# Fitting a nanobody to an archaeal nucleotidyltransferase domain

A negatively charged aspartate sits on a loop of the target, an archaeal nucleotidyltransferase domain-containing protein, near a helix bearing aromatic side chains. The binder is a nanobody. Every structure and outcome here is a computed estimate, presumably sensible but never measured.

Target: MQKLSIALLKKKLPRYPHLSELEIFVMRIKKEDPEFIMLYGSLARGNYTQFSDIDVLCVFNQEFKTPRERFLKAYRCSDGLVQTKTYSLTEFQKNIENGNSFLLKIIAEGFILLSKIPDKKIKKWIELGKINSHIAYFAPY

Starting nanobody: QLQLVESGGGLVQAGGSMRLSCAASRNIDLFRLGWHRQAPGKQRELVAKIGRKVTVYADSVKGRFTISRDNTKNTVYLQMNSLKVEDTAVYYCAARDLFLGENYWGQGTQVTVSS

Co-folded model of the target and the binder:
């Protein structure tokens, strides 16, 4: 896991012309008091084009009544180029600990933009998730 | 499920202008919309896409083409100015449901630019 500022991301992604959209998104979403914001996808992997979306994981210490309400919590901060994937904090922890392959992959490849969650805590969740993903592969029944 | 119907294509002389329209069968507020094109013998390529406010254009059309959307009419537009023979292609409207992750395509409309 790496923490990067927008300024360092601009240096890391010199061929991507739309990082100002990520900067605007982060400025807006800060007002929603997120627990965790992470850049992932092609921009984080380095295999982007000038046409790539900006993929962002968003975590809030809030429960949502519907999947649509959860989606809109973050997406309302986007002008349409930032693609959001949103979890409650409870869902985020539970899915990582249960070995969710999507979350384990993006946390390994992504860049932390904002976090209230201590790195030690996230690392513990990841360790349990790796064990649980191996248990799912090798479960005897 | 989303239906997309393109209109406005046809024959135009080089240097001319043309406006394509794409009518969606329902509300497009949570969709990213776009136009792609495919010339004979070539792969389909992105021309322009539009989210809520942000637009992205292929380099070959920047400054000549403008994408816009009218959510109250469930319609996306492509204004094409200063047309060139190399703009000749079938133009496809595209939509991505940003909530569900589904992609939708229109049937295409032919644009032919004559010298």
């Amino acid at each position: 896991m790496q923490k990067l500022s927008i300024a360092l991301l601009k240096k890391k992604l010199p061929r991507y012309p739309h990082l100002s959209e990520l900067e605007i998104f982060v400025m807006r979403i800060k007002k929603e008091d997120p627990e965790f914001i992470m850049l992932y996808g092609s921009l984080a992997r380095g295999n982007y084009t000038q046409f790539s979306d900006i993929d962002v994981l968003c975590v809030f210490n809030q429960e949502f009544k519907t999947p649509r309400e959860r989606f809109l919590k973050a997406y309302r901060c986007s002008d349409g180029l930032v693609q959001t994937k949103t979890y409650s904090l409870t869902e985020f922890q539970k899915n990582i600990e249960n070995g969710n392959s999507f979350l384990l992959k993006i946390i390994a490849e992504g860049f932390i933009l904002l976090s209230k969650i201590p790195d030690k805590k996230i690392k513990k969740w990841i360790e349990l998730g790796k064990i649980n993903s191996h248990i799912a592969y090798f479960a005897p029944y | 499920q989303l239906q997309l119907v393109e209109s406005g294509g046809g024959l135009v002389q080089a240097g001319g202008s043309m406006r394509l329209s794409c009518a969606a069968s329902r509300n497009i507020d949570l969709f990213r919309l776009g136009w792609h094109r495919q010339a004979p013998g070539k792969q389909r390529e992105l021309v322009a896409k539009i989210g809520r406010k942000v637009t992205v254009y292929a380099d070959s059309v920047k400054g000549r083409f403008t994408i816009s959307r009218d959510n109250t009419k469930n319609t996306v537009y492509l204004q094409m100015n200063s047309l060139k023979v190399e703009d000749t292609a079938v133009y496809y409207c595209a939509a991505r449901d940003l909530f569900l992750g589904e992609n939708y395509w229109g049937q295409g409309t032919q644009v032919t630019v004559s010298s």

Numbering runs sequentially along each chain, without an antibody scheme. Substitutions are always in the binder, and each trial is compared with the parent, the best design so far.

## 1. Position 32

Q: Arg32 in CDR1 forms a salt bridge with target Asp53. If isoleucine were put in its place, would binding suffer?

A: Yes, predicted binding suffers greatly, and the parent stays. No reliable pose emerges, but isoleucine plausibly fails because it cannot pair with a carboxylate.

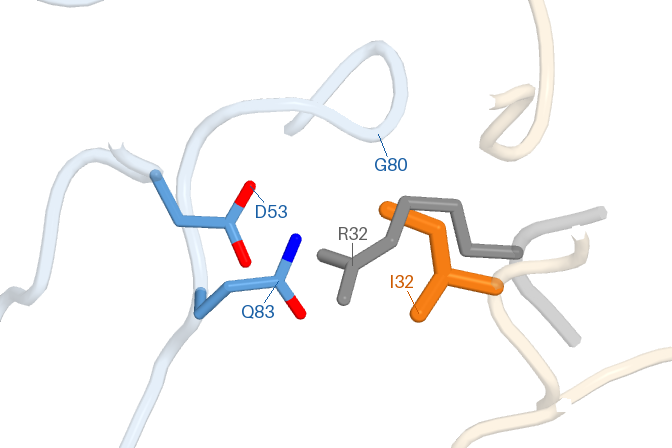
Isoleucine (orange) in place of Arg32 (gray), with target Asp53, Gly80 and Gln83 (blue). In every panel, a dashed line is a polar contact in that particular model; the text counts only contacts that most of the models share.

## 2. Positions 98 and 99

Q: In CDR3, Leu98 rests on target Tyr75, and Phe99 on target Pro67, Arg68 and Phe71. What do asparagine in place of Leu98 and methionine in place of Phe99 do to affinity?

A: They raise predicted affinity, making this the parent. Asn98 touches target Phe71 and Tyr75 and hydrogen-bonds to the latter, while Met99 keeps target Arg68 and Phe71. The new bond may help, but neither substitution can be credited alone.

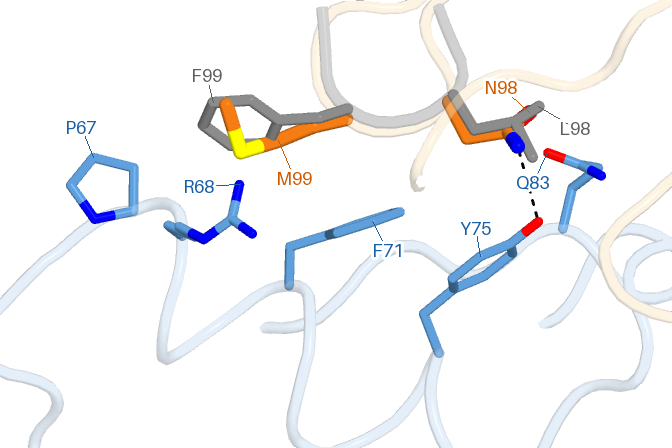
Asparagine and methionine in place of Leu98 and Phe99, with target Arg68, Phe71 and Tyr75.

## 3. Position 57

Q: Tyr57 in CDR2 only grazes target Phe51. Would methionine in its place hurt the binder's grip?

A: No, binding is predicted to hold about steady, and the parent stays. Methionine is similarly peripheral, which probably explains the indifference, though binder Arg52 shifts its packing from target Tyr75 to Arg76.

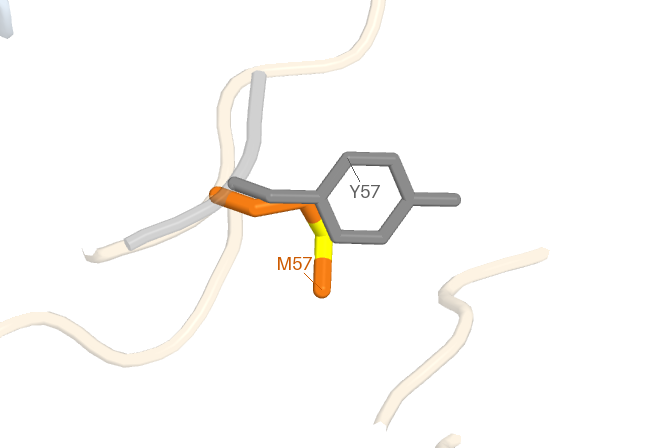
Methionine in place of Tyr57, with no target residue near enough to draw.

## 4. Position 56

Q: Val56 in CDR2 lies against target Phe51. Is binding impaired by glutamine in its place?

A: Yes, predicted binding is impaired. Glutamine leaves Phe51 to hydrogen-bond with target His18. Binder Arg52 also slips off target Tyr75, and binder Val54 loses its backbone bond to target Asp79. A nonpolar side chain probably suits the aromatic ring better.

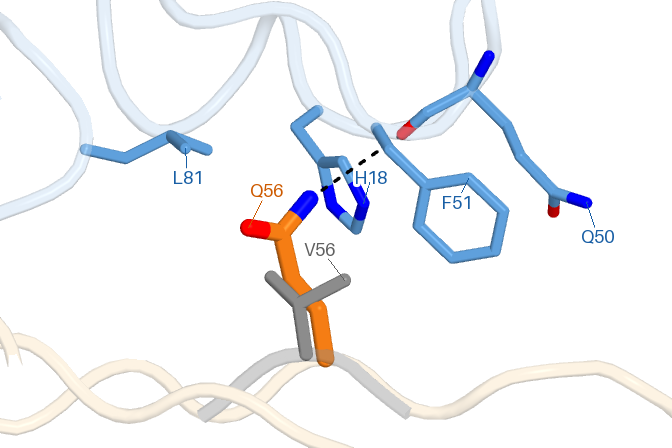
Glutamine in place of Val56, with target His18 and Phe51.

## 5. Positions 32 and 52

Q: Arg32 pairs with target Asp53, while Arg52 in CDR2 touches target Tyr75 and Asp79 and hydrogen-bonds to their backbones. Do isoleucine in place of Arg32 and asparagine in place of Arg52 hurt binding?

A: Yes, they hurt predicted binding. Ile32 hardly reaches the target, Asn52 bonds to the backbone of target Ser78 instead of Tyr75, and binder Lys53 stops packing against target Asp79. The lost salt bridge is a likely contributor.

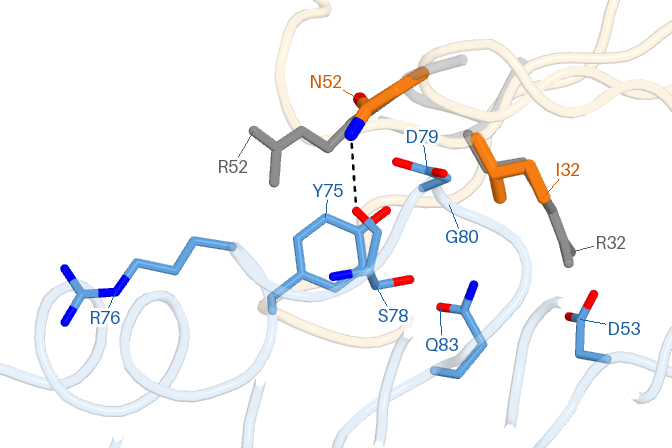
Isoleucine and asparagine in place of Arg32 and Arg52, with target Asp53, Tyr75, Ser78 and Asp79.

## 6. Positions 30 and 54

Q: Leu30 in CDR1 nestles against target Phe71 and Leu72, and Val54 in CDR2 against target Glu21, Asp79 and Leu81. Would you expect glutamine in place of Leu30 and histidine in place of Val54 to loosen the hold?

A: Yes, the modelled hold loosens sharply. Gln30 trades its hydrophobic partners for a hydrogen bond to target Arg68, and His54 adds contact with target His18. Binder Arg52 loses its bond to target Tyr75 and nears the like-charged target Arg28. Lost packing and repulsion may both contribute.

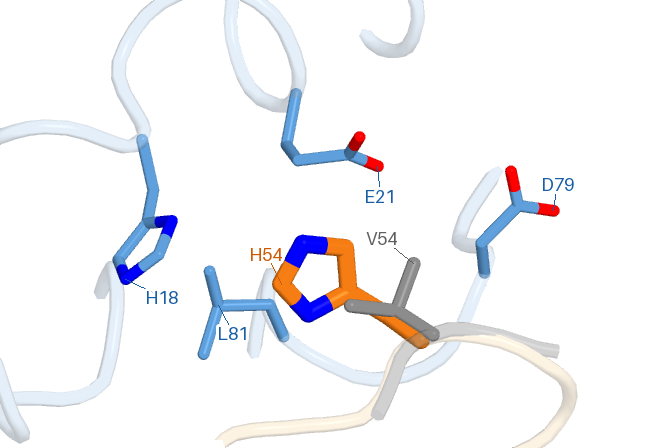
Histidine in place of Val54, with target His18, Glu21, Asp79 and Leu81.

## 7. Position 30

Q: Leu30 sits on target Phe71 and Leu72. If phenylalanine took its place, would binding suffer?

A: Yes, binding is predicted to suffer. The ring keeps those partners and adds target Arg68, and binder Val56 reaches target His18, but binder Arg52 lets go of target Tyr75. Extra bulk may shift how the nanobody sits.

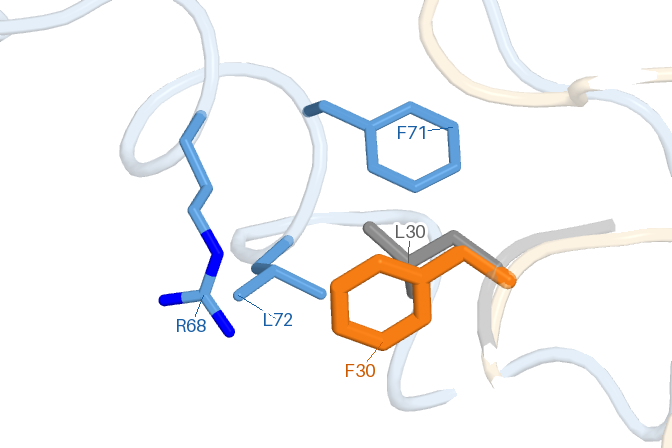
Phenylalanine in place of Leu30, with target Arg68, Phe71 and Leu72.

## 8. Position 99

Q: Met99 leans on target Arg68 and Phe71. Excuse the basic question, but what does tryptophan in its place do to affinity?

A: It greatly reduces predicted affinity. There is no trustworthy pose to inspect, though the large, rigid ring may fit the helix less readily than flexible methionine.

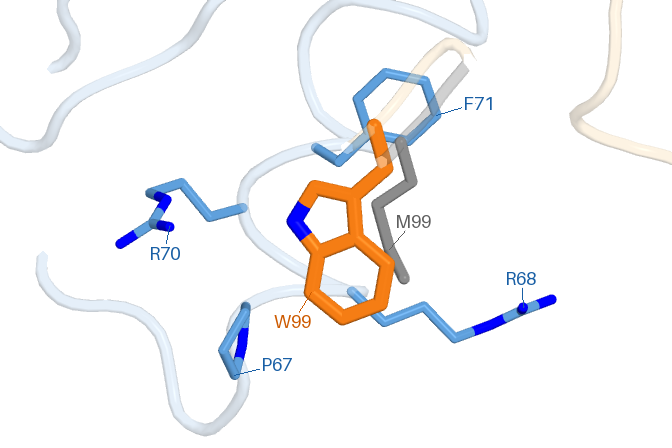
Tryptophan in place of Met99, with target Pro67, Arg68 and Phe71.

## 9. Position 54

Q: Val54 touches target Glu21, Asp79 and Leu81, pairing backbones with Asp79. Would alanine in its place hurt the grip?

A: No, the predicted grip improves, and this becomes the parent. Alanine keeps only the Asp79 contacts. Binder Val56 now reaches target Leu81, although binder Arg52 loses its bond to target Tyr75. A smaller side chain may let the loops settle together.

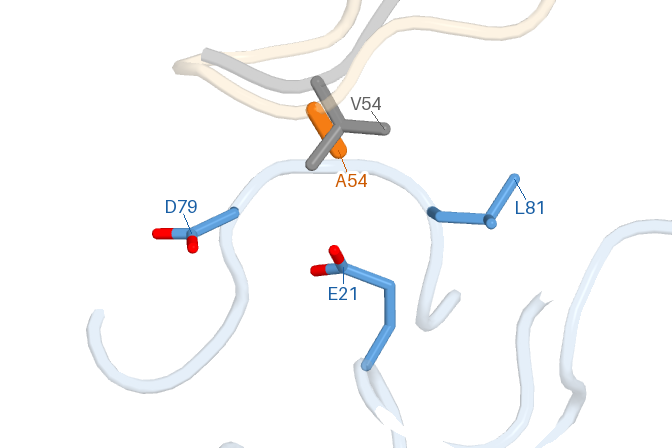
Alanine in place of Val54, with target Glu21, Asp79 and Leu81.

## 10. Position 32

Q: Arg32 makes its salt bridge to target Asp53. Is binding impaired by glutamine in its place?

A: Not at all; predicted binding is enhanced, giving a new parent. Glutamine hydrogen-bonds to target Asp53 and the backbone of target Gly80, and binder Leu30 gains target Tyr75. Linking these target loops apparently serves better than the charge does.

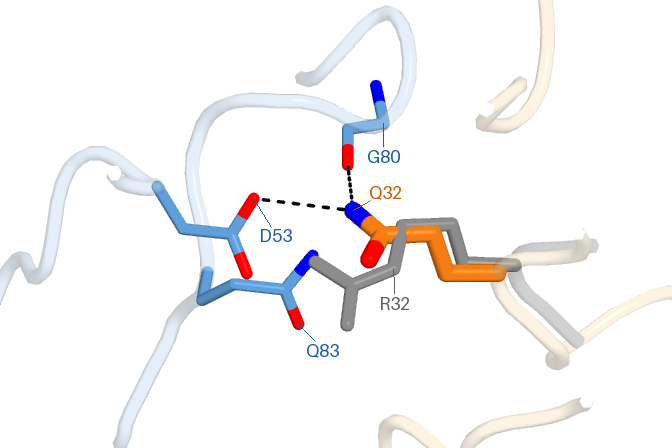
Glutamine in place of Arg32, with target Asp53, Gly80 and Gln83.

## 11. Position 32

Q: Gln32 links target Asp53 and Gly80. Does isoleucine in its place hurt binding?

A: Yes, it badly hurts predicted binding. Isoleucine merely brushes target Asp53, Gly80 and Gln83, suggesting that this position needs a hydrogen-bond donor with enough reach.

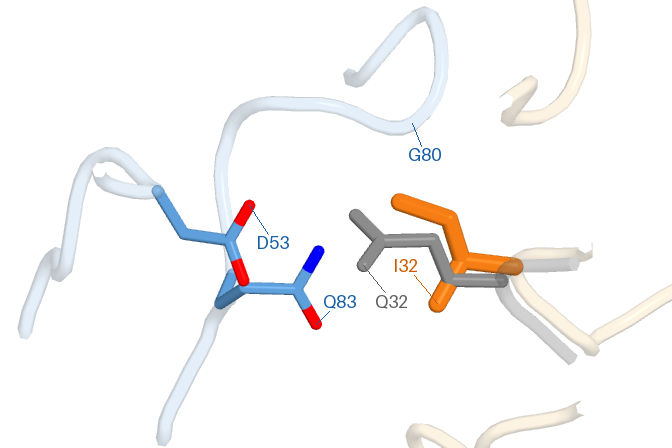
Isoleucine in place of Gln32, with target Asp53, Gly80 and Gln83.

## 12. Position 52

Q: Arg52 now lies along target Tyr75, Arg76 and Asp79, hydrogen-bonding to the backbones of target Arg76 and Ser78. Would you expect tyrosine in its place to loosen the hold?

A: Yes, the computed hold loosens greatly. Tyrosine keeps only packing and backbone pairing with target Asp79, and binder Leu30 loses target Tyr75. Arginine probably suits the carbonyl oxygens exposed at the helix's end.

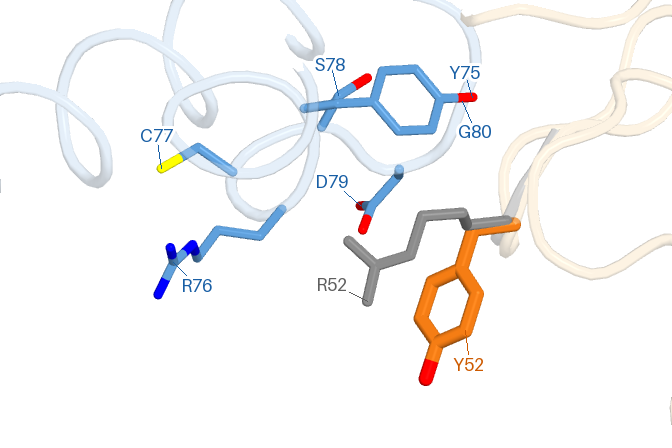
Tyrosine in place of Arg52, with target Tyr75, Arg76, Ser78 and Asp79.

## 13. Position 99

Q: Met99 covers target Arg68 and Phe71. If alanine were put in its place, would binding suffer?

A: Yes, predicted binding suffers. Alanine keeps target Phe71 but seems too short to reach target Arg68.

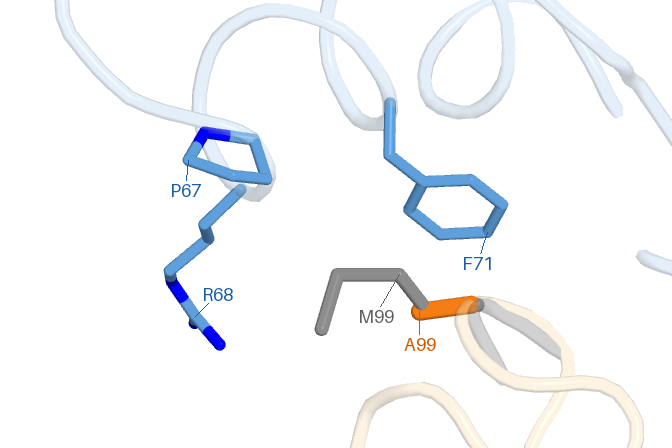
Alanine in place of Met99, with target Pro67, Arg68 and Phe71.

## 14. Positions 32 and 52

Q: Gln32 bonds to target Asp53 and Gly80, and Arg52 to the backbones of target Arg76 and Ser78. What do valine in place of Gln32 and glutamate in place of Arg52 do to affinity?

A: They reduce predicted affinity steeply. Those hydrogen bonds vanish, although Glu52 still touches target Tyr75 and Asp79. Neither new side chain is a donor, so both may share the blame.

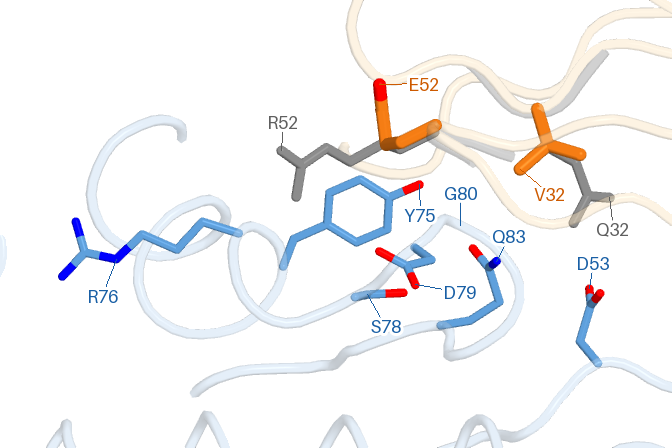
Valine and glutamate in place of Gln32 and Arg52, with target Asp53, Tyr75, Asp79 and Gly80.

## 15. Position 30

Q: Leu30 contacts target Phe71, Leu72 and Tyr75. Would asparagine in its place hurt the grip?

A: Yes, it weakens predicted binding. Asparagine retains only Phe71, and binder Arg52 loses its bond to target Ser78. A polar amide probably covers this hydrophobic patch poorly.

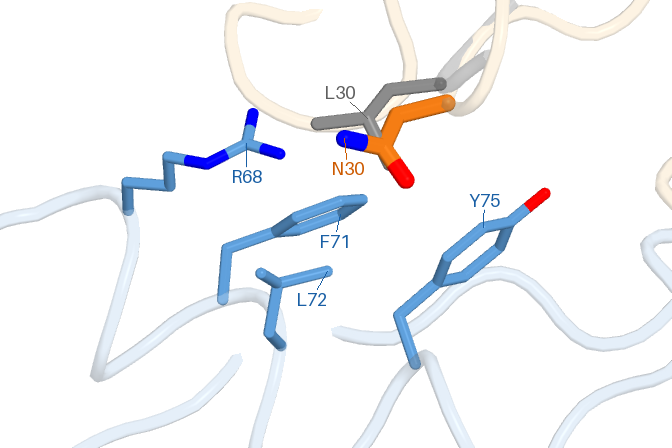
Asparagine in place of Leu30, with target Phe71, Leu72 and Tyr75.

## 16. Position 49

Q: Lys49 in CDR2 forms a salt bridge with target Asp53 and bonds to the backbone of target Phe51. Is binding impaired by proline in its place?

A: Yes, predicted binding is severely impaired, and the pose is uncertain. Proline lacks lysine's charged amine and may also distort the binder's strand.

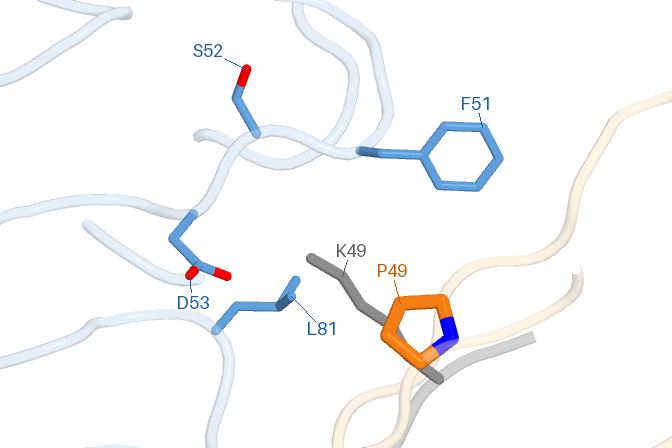
Proline in place of Lys49, with target Phe51 and Asp53.

## 17. Positions 49 and 52

Q: Lys49 holds target Phe51 and Asp53, while Arg52 engages the target helix's end. Do asparagine in place of Lys49 and tyrosine in place of Arg52 hurt binding?

A: Yes, predicted binding falls a long way, with no dependable pose. Tyrosine alone is very costly in trial 12, so asparagine's share is unknown.

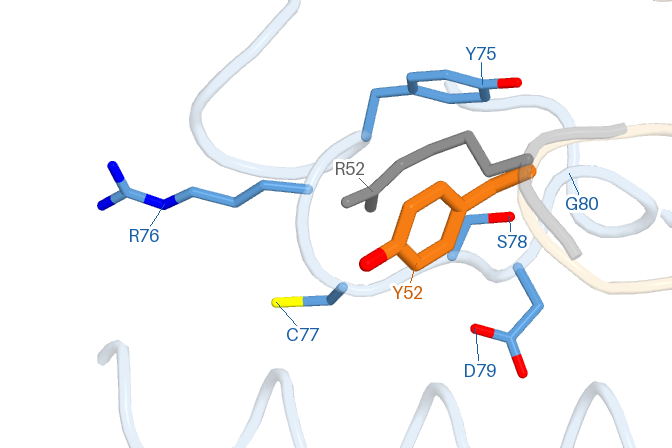
Tyrosine in place of Arg52, laid onto the parent's pose, with target Tyr75, Arg76, Ser78 and Asp79.

## 18. Positions 51 and 99

Q: Gly51 in CDR2 skims target Asp79 and Gly80, and Met99 rests on target Arg68 and Phe71. Would you expect aspartate in place of Gly51 and glycine in place of Met99 to loosen the hold?

A: Yes, the predicted hold loosens greatly. Asp51 hydrogen-bonds to target Tyr75 and Gln83, and its neighbours gain contacts, but Gly99 scarcely meets the target. Binder Gln32 loses its hydrogen bonds, and binder Leu30 loses target Phe71. The losses seem to outweigh the gains, though neither substitution is tested alone.

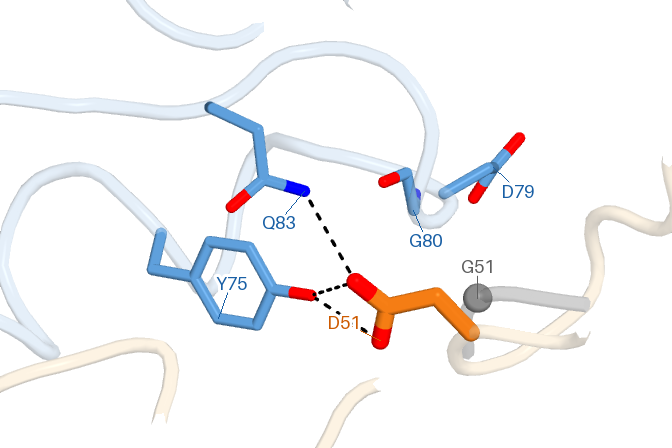
Aspartate in place of Gly51, with target Tyr75, Gly80 and Gln83.

## What this target wants

The best design comes from trial 10 and carries Gln32, Ala54, Asn98 and Met99. It is predicted to bind far better than the start, with a confidently modelled interface.

Final nanobody: QLQLVESGGGLVQAGGSMRLSCAASRNIDLFQLGWHRQAPGKQRELVAKIGRKATVYADSVKGRFTISRDNTKNTVYLQMNSLKVEDTAVYYCAARDNMLGENYWGQGTQVTVSS

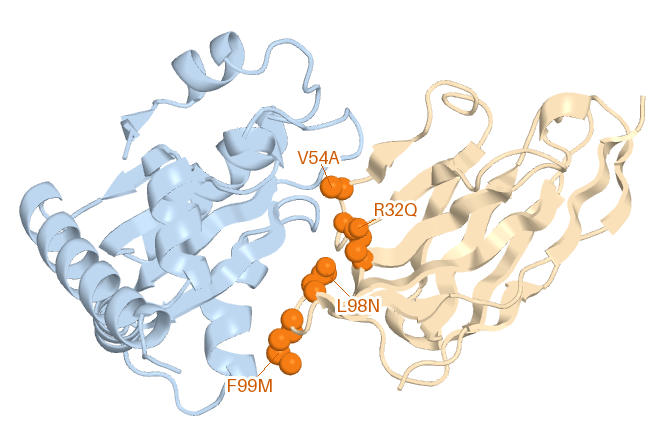
The final complex, target pale blue and binder pale orange, with side chains that differ from the start as orange spheres.

Around target Asp53, the predictions favor polar partners: salt bridges from binder Lys49 and Arg96, and a neutral donor, binder Gln32. At the helix's end they favor binder Arg52, while the backbone of binder residues 52 to 54 pairs with target Asp79, with a small side chain at 54.

Along the helix bearing target Phe71 and Tyr75, they favor medium-sized hydrophobic side chains, binder Leu30 and Met99, alongside the hydrogen-bonding binder Asn98. Nonpolar binder Leu46, Val56 and Ala58 cover target Phe51.

In the binder, they disfavor branched nonpolar residues at 32, amides or phenylalanine at 30, glutamine at 56, tryptophan or tiny residues at 99, proline at 49, and giving up arginine at 52.